# Fitting a nanobody to the helices of an ESAT-6-like protein

How do you grip a helical surface crowded with polar side chains? Charges and amides are already comfortable in water, so a binder must offer them good partners while finding what nonpolar surface it can. That is the problem posed by this site on an ESAT-6-like protein from Eubacterium cellulosolvens, and our binder is a nanobody.

Here is the target: MGEFSVSAGRVRTEINELAALNSRFKKQVEELRQTEGSLNGMWEGESRAAFHNAFHADSLQMESFYGTVLTFVRTLDEIVNKYEAAERRNLDIATRRNY

And here is the starting nanobody: QVQLVESGGGLAQAGGSLRLSCAASGRTFSRYSMAWFRQPPGKEREFVAAGRFASDIIYYADSVKGRFTISRDNAKNTVYLQMNSLKPEDTAVYYCAAGRALLLTDEDYVDYWGQGTQVTVSS

Co-folded model of the target and the binder:
Amino acid sequence: MGEFSVSAGRVRTEINELAALNSRFKKQVEELRQTEGSLNGMWEGESRAAFHNAFHADSLQMESFYGTVLTFVRTLDEIVNKYEAAERRNLDIATRRNY
Amino acid sequence: QVQLVESGGGLAQAGGSLRLSCAASGRTFSRYSMAWFRQPPGKEREFVAAGRFASDIIYYADSVKGRFTISRDNAKNTVYLQMNSLKPEDTAVYYCAAGRALLLTDEDYVDYWGQGTQVTVSS
Repeated sequence: MGEFSVSAGRVRTEINELAALNSRFKKQVEELRQTEGSLNGMWEGESRAAFHNAFHADSLQMESFYGTVLTFVRTLDEIVNKYEAAERRNLDIATRRNY
Repeated sequence: QVQLVESGGGLAQAGGSLRLSCAASGRTFSRYSMAWFRQPPGKEREFVAAGRFASDIIYYADSVKGRFTISRDNAKNTVYLQMNSLKPEDTAVYYCAAGRALLLTDEDYVDYWGQGTQVTVSS
């Protein structure tokens, strides 16, 4: 009970912190996209299109990374949630048997 | 310890709108995820919407997606459920929920419940 409960609490804290970091990363990617959009609007010539296309490809990879991390934290969260729900059920059963 | 008090329920016509409020006491929204559940007459309580606002993660049940919006006001420590395009199937007691899990999509993950507020949608 005590050792696992402390470990689950720490895992929940890390899950929630990683989710918050991932949210900040997504916001930074969006800001970068907006900056590139402004730069693209001021730029003339063939190198503009090449830079924009390369940036677009990189931007898609950054969005894919965000999605991967989000899936990871959601998966960990479900594991912890199911474990704690099962522990509550087991404790409840044990308490009833003593009565 | 978090206490949750719902308000804003009532009667609506099909196609209408209602806005539910959930005033939270105790800890700030930065430590808890929030959710709305509902219990239709004669049915089990079911998930409606969840938000981990500190991480900008929001999820809706398929039956309400596009019609309902969960949001919050940090200054008032209040969570809202805006319900648009209401249907008779939306008739239920609506519960506010809070918990430490990242997303409260299952009632078994909920740490704190409100008392519930009745929503009735007539055809």

We number sequentially along each chain, without an antibody numbering scheme. Every structure and binding effect here is computed, and only experiments could confirm them. A script picks the edits, all in the binder, and each variant is compared with the parent sequence, meaning the best design so far.

## 1. R52I, L102F, L103K and D108L

In terms of predicted binding, this set is a large step backward from the parent sequence. In the parent, binder R52 rests against target N16, L102 and L103 lie along the helix bearing R74, and D108 makes a backbone hydrogen bond to R88. The variant has no reliable placement on the target, so we cannot tell which edit is responsible.

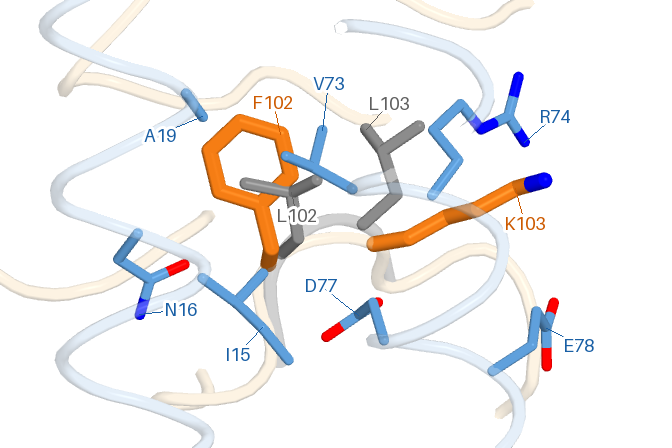
L102F and L103K laid onto the parent's pose near target V73, R74 and D77, with old side chains gray, new ones orange and target residues blue. Here and below, any dashes link polar atoms that lie close in one sampled model; a bond that most other predictions lack is treated as absent in the text.

## 2. Y109K

Binding-wise, the Y109K variant is predicted to be impaired. The CDR3 tyrosine hydrogen-bonds to target E78 and leans on E78 and N81. Lysine forms a salt bridge with E78 instead, while binder L103 and D108 lose their contacts. An exposed ion pair seems a poor trade for the ring's broad surface.

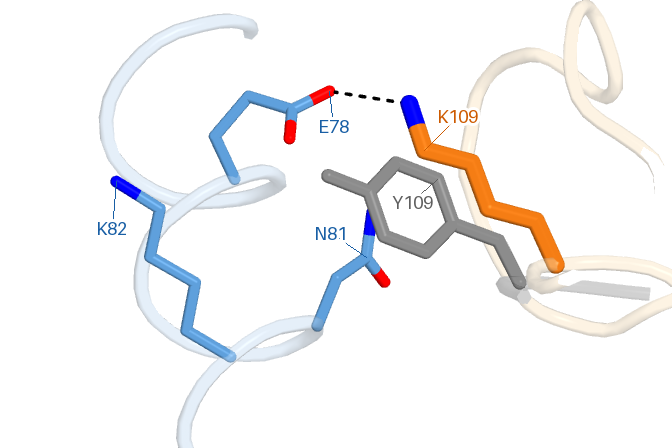
Y109K beside target E78, N81 and K82.

## 3. T28I, S33A, R100K and D108E

With these edits, the binder's modelled hold stays about the same. Positions 28 and 33, in CDR1, make no lasting contact either way. K100 keeps the backbone hydrogen bond to target N16, and the longer E108 reaches A85 and pairs with R89. Binder D111 gains a salt bridge to R88, but L103 leaves R74. Extra ion pairs do not guarantee progress.

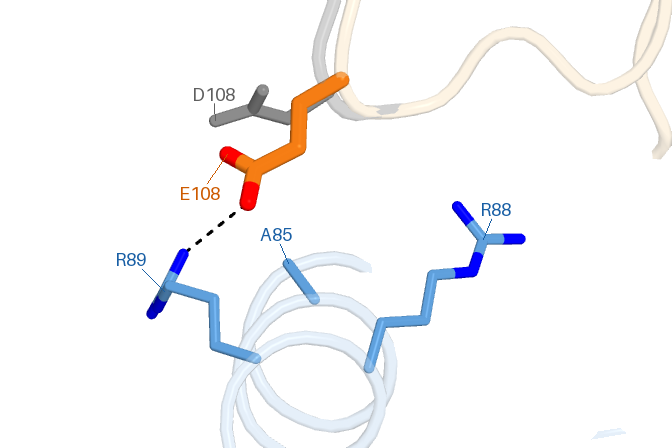
D108E with target A85, R88 and R89.

## 4. L102P

For predicted binding, L102P is a major setback, leaving no trustworthy pose. This CDR3 leucine nestles against target V73, R74 and D77, and its backbone hydrogen-bonds to D77. Proline has no amide hydrogen to donate and constrains the loop, so it probably disrupts both the bond and the fit.

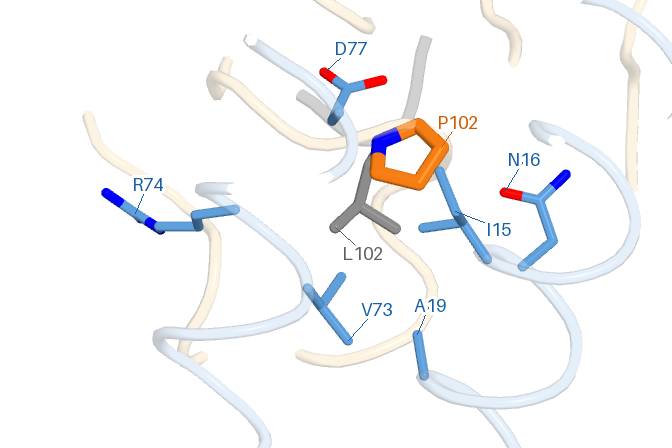
L102P near target V73, R74 and D77.

## 5. S55A

The S55A variant is computed to bind essentially as before. The CDR2 serine touches target A19 and hydrogen-bonds to A20 and S23. Alanine keeps only the A19 contact, while binder R100 settles against R12. Those hydrogen bonds appear dispensable.

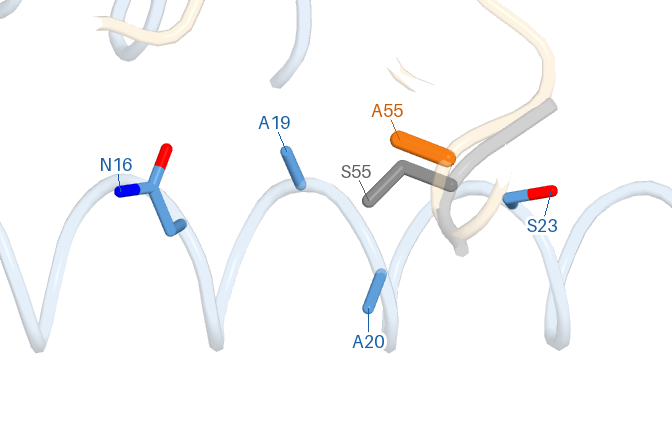
S55A beside target A19, A20 and S23.

## 6. L102F, T105K, D108S and Y109R

Put these edits in, and the predicted hold loosens sharply. They change the binder's side chains facing target V73, R88 and E78, plus the unengaged T105, and no dependable pose emerges. Phenylalanine may be too bulky at 102, but it is never tested alone.

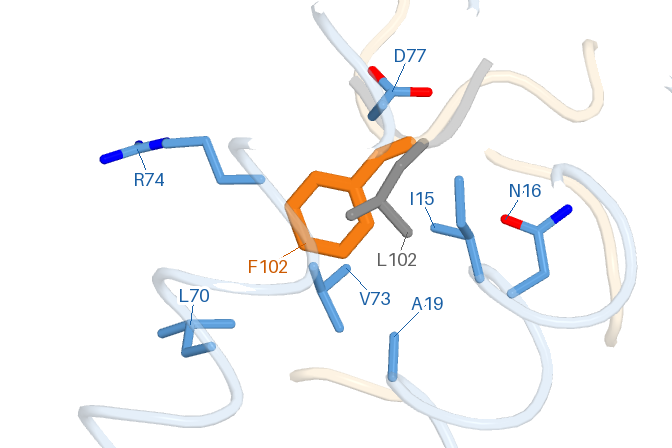
L102F near target V73, R74 and D77.

## 7. L103N

In terms of predicted binding, L103N is neither a gain nor a loss. The leucine's contact with target R74 gives way to a backbone hydrogen bond to D77. Elsewhere, binder R100 meets R12, Y109 meets A85 and D111 pairs with R88. The gains may simply offset the loss, and the starting design remains our parent.

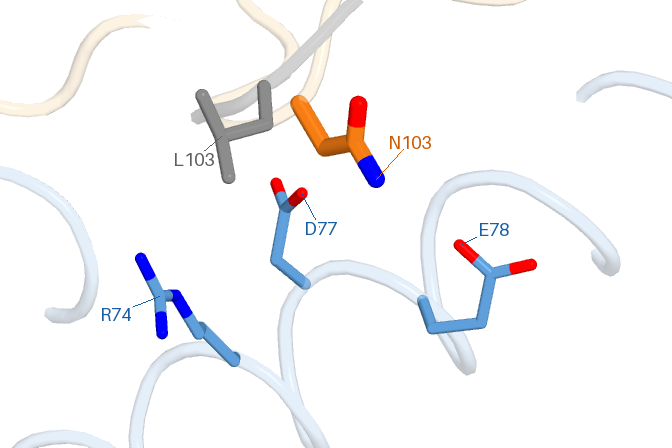
L103N beside target R74, D77 and E78.

## 8. D56E

Binding-wise, the D56E variant is expected to be little changed. The longer CDR2 acid keeps the salt bridge with target K27 and drops the hydrogen bond to S23. Again, S23 looks like an optional partner.

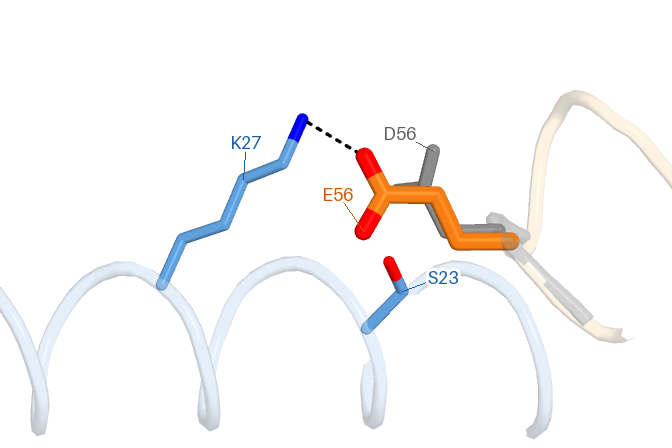
D56E with target S23 and K27.

## 9. F29L, R52Y, S55A and L102I

With these edits present, the predicted hold tightens, and this variant becomes the parent sequence. Where R52 only rested on target N16, tyrosine covers N16 and A19 and hydrogen-bonds to the N16 backbone. I102 keeps its hold on D77 but trades V73 and R74 for I15 and N16, so it spans both helices.

Binder R31 now engages N16 and pairs with E17, and R100 lies along R12 without the earlier close approach of like charges, though Y109 eases off E78. Position 29 stays out of contact, and A55 keeps only A19, an edit that was neutral alone. Positions 52 and 102 are plausible contributors, but neither is isolated.

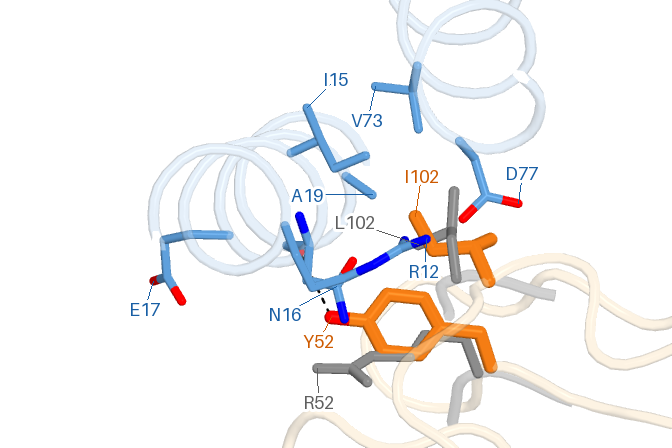
L102I and R52Y with target I15, N16, A19 and D77.

## 10. L103N

In terms of predicted binding, L103N improves on the new parent sequence, and we carry it forward. Both leucine and asparagine now bond to target D77 through the backbone. Binder R100 gains a hydrogen bond to the G9 backbone, while D56 lets go of S23.

Why does a previously neutral edit help? Perhaps leucine, no longer lying against R74, has nothing left to offer, and a polar residue suits the spot. The contacts do not settle it.

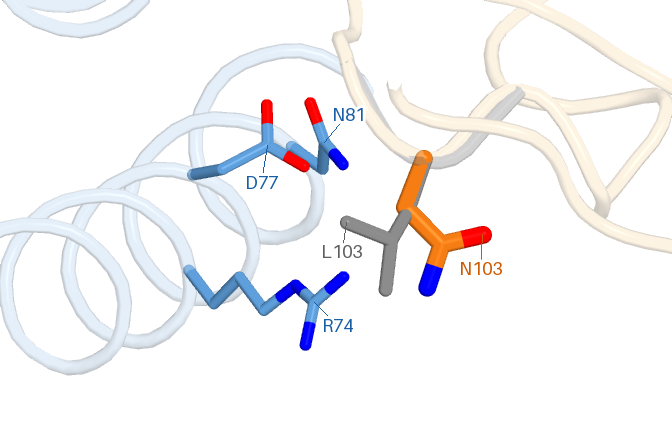
L103N beside target R74, D77 and N81.

## 11. Y52F

The Y52F variant is modelled as roughly unchanged in binding. Without the hydroxyl, the hydrogen bond to the target N16 backbone goes, as does the A19 contact, but the ring still rests on N16. The ring seems to matter more than its hydroxyl.

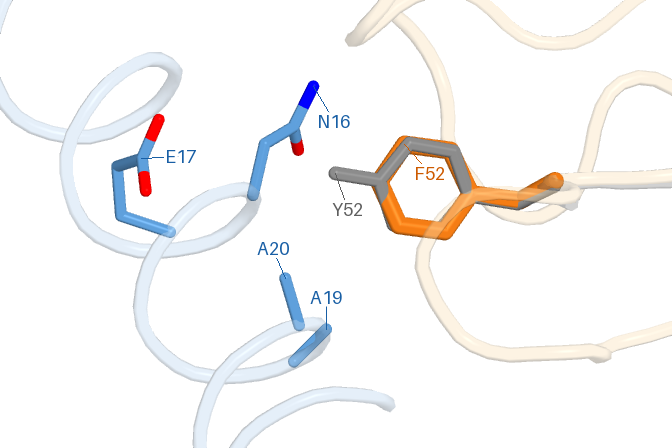
Y52F near target N16, A19 and A20.

## 12. Y52N, A55H, V110Q and D111W

Given these edits, the binder's hold is expected to loosen drastically, and its placement becomes uncertain. The ring over target N16 is gone, a bulky histidine replaces the methyl beside A19, and both edits near R88 alter the end of CDR3, removing its salt bridge. Any of these could contribute.

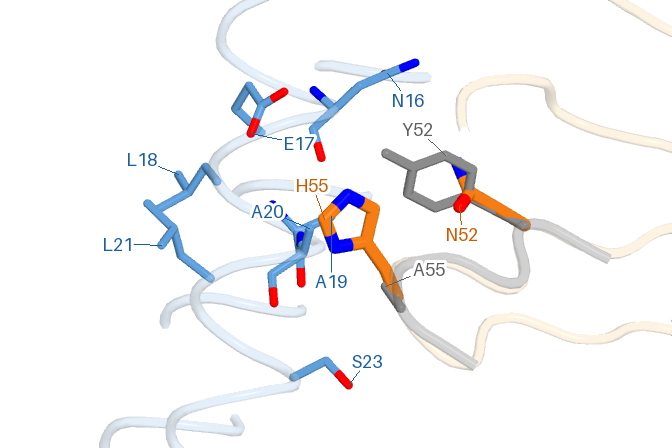
Y52N and A55H laid onto the parent's pose near target N16, A19 and A20.

## 13. A55M, I102N, D108L and D111Y

For predicted binding, this combination falls far behind the parent sequence, with no credible pose. It enlarges position 55, puts a polar amide where isoleucine met target I15, and removes both acids near R88. Losing that nonpolar contact is a reasonable suspect, though unproven.

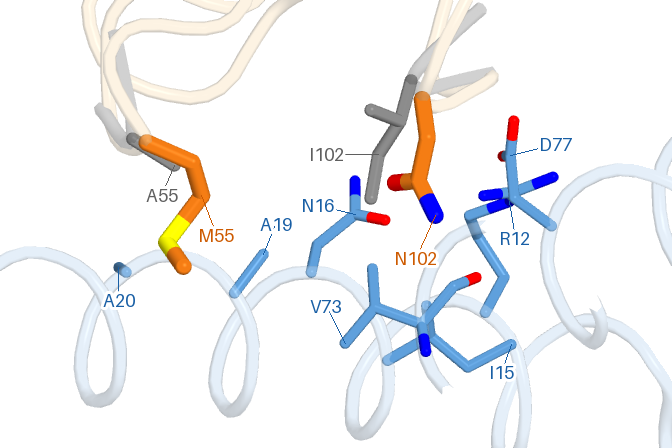
I102N and A55M laid onto the parent's pose near target I15, N16, A19 and D77.

## 14. R31A, Y52L, R100K and A101S

Binding-wise, this variant is predicted to be impaired. A31 loses the salt bridge to target E17, and L52 keeps only its contact with N16. K100 preserves the arginine's contacts, and S101 adds hydrogen bonds to D77 and N81. Yet binder I102 shifts from N16 toward V73, and N103 and D108 lose their backbone bonds. The new polar contacts apparently cannot compensate.

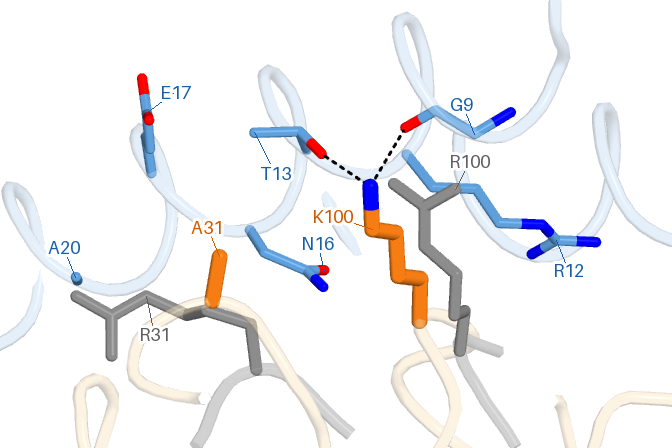
R100K and R31A with target G9, R12, T13, N16 and E17.

## 15. D111N

Provided D111N is the only edit, the modelled hold stays about level. The salt bridge with target R88 dwindles to a glancing contact, so that ion pair seems to be worth little.

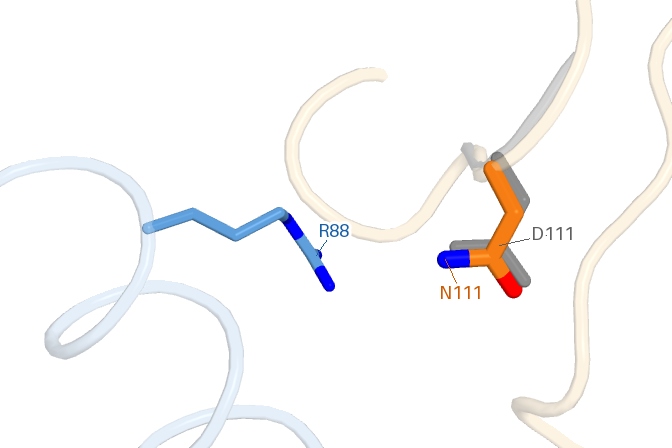
D111N beside target R88.

## 16. D111R

In terms of predicted binding, D111R is neither a gain nor a loss. Arginine makes no persistent target contact, and binder R100 loses its bond to G9. Even charge reversal is tolerated, presumably because the side chain can avoid R88.

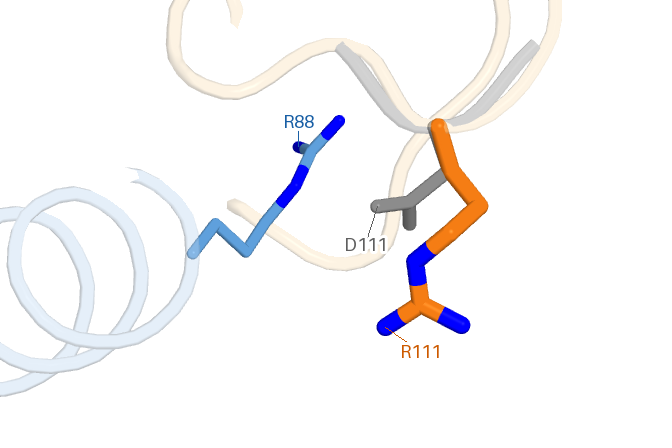
D111R near target R88.

## 17. R31E, Y52T, I102R and N103K

This variant's computed binding is severely impaired, and no convincing pose remains. It puts an acid where the binder faced target E17, removes the ring over N16, and brings positive charges to the loop beside I15 and D77. Repulsion and poor fit are both plausible, but we cannot separate them.

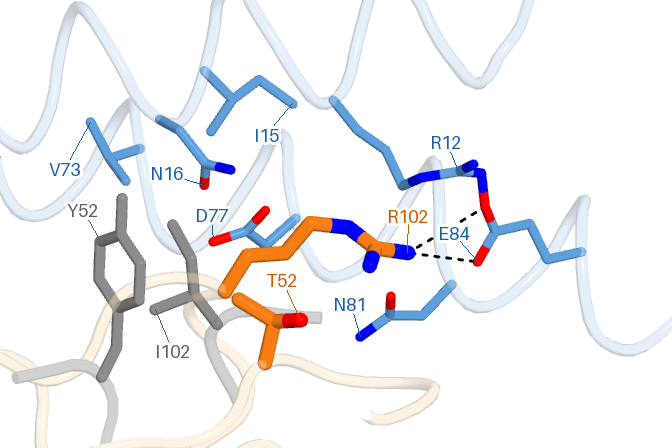
I102R and Y52T near target I15, N16 and D77.

## 18. Y52M, I102M, Y109N and D111Y

With these edits, the predicted hold loosens. M52 touches target N16 but loses the hydrogen bond and A19. M102 leaves I15 and N16 for V73 and R74, much like the original leucine. N109 bonds to N81 but gives up A85, and Y111 swaps R88 for a hydrogen bond to E84. Reduced contact with the N16 helix may explain the decline, though no edit is isolated.

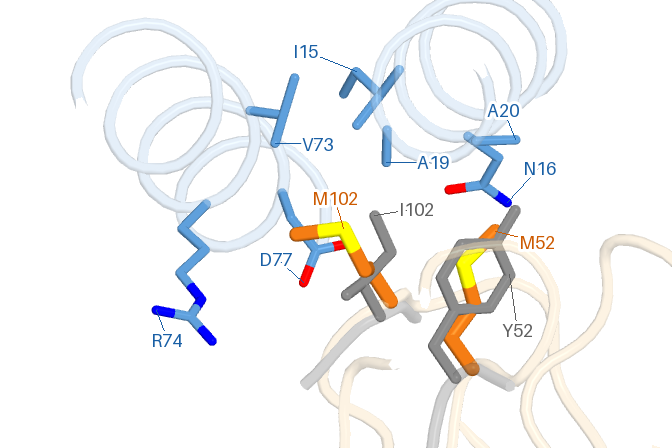
I102M and Y52M with target I15, N16, A19, V73 and R74.

## What this target wants from a binder

The best design comes from variant 10 and carries F29L, R52Y, S55A, L102I and L103N. Its interface is modelled with confidence, and its predicted binding is far better than at the start.

Here is its sequence: QVQLVESGGGLAQAGGSLRLSCAASGRTLSRYSMAWFRQPPGKEREFVAAGYFAADIIYYADSVKGRFTISRDNAKNTVYLQMNSLKPEDTAVYYCAAGRAINLTDEDYVDYWGQGTQVTVSS

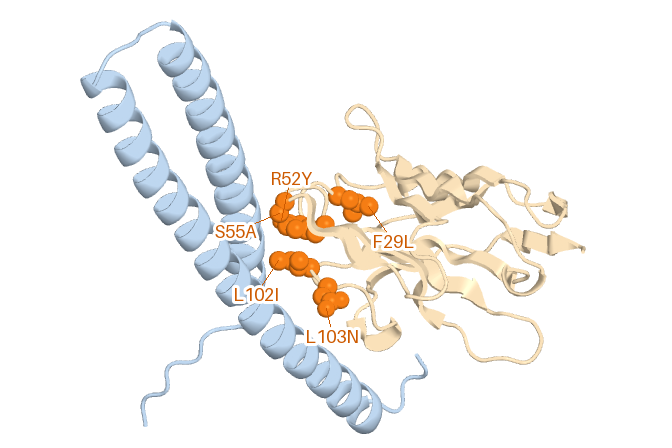
The final complex, with the target pale blue, the binder pale orange and side chains that differ from the start as orange spheres.

The predictions favor a binder that gathers around target N16 and reaches across to D77. At the center, they favor isoleucine at binder position 102, touching both helices with its backbone bonded to D77, and asparagine beside it at 103. They favor an aromatic ring at 52, either tyrosine or phenylalanine, and a small residue at 55 against A19.

Around that center, the best design has R31 paired with target E17, an acid at 56 facing K27, and R100 stretched along G9, R12 and T13. Tyrosine at 109, against N81 and A85, is preferable to the lysine tried earlier. The D108 backbone holds R88, while position 111 tolerates acid, amide or base.

The clearest things to avoid are proline at 102 and lysine at 109. Aromatic or polar residues at 102, bulk at 55 and loss of the ring at 52 also accompany poorer predictions, though only in combination. Overall, the models favor a close fit across the two helices over extra salt bridges at the edge.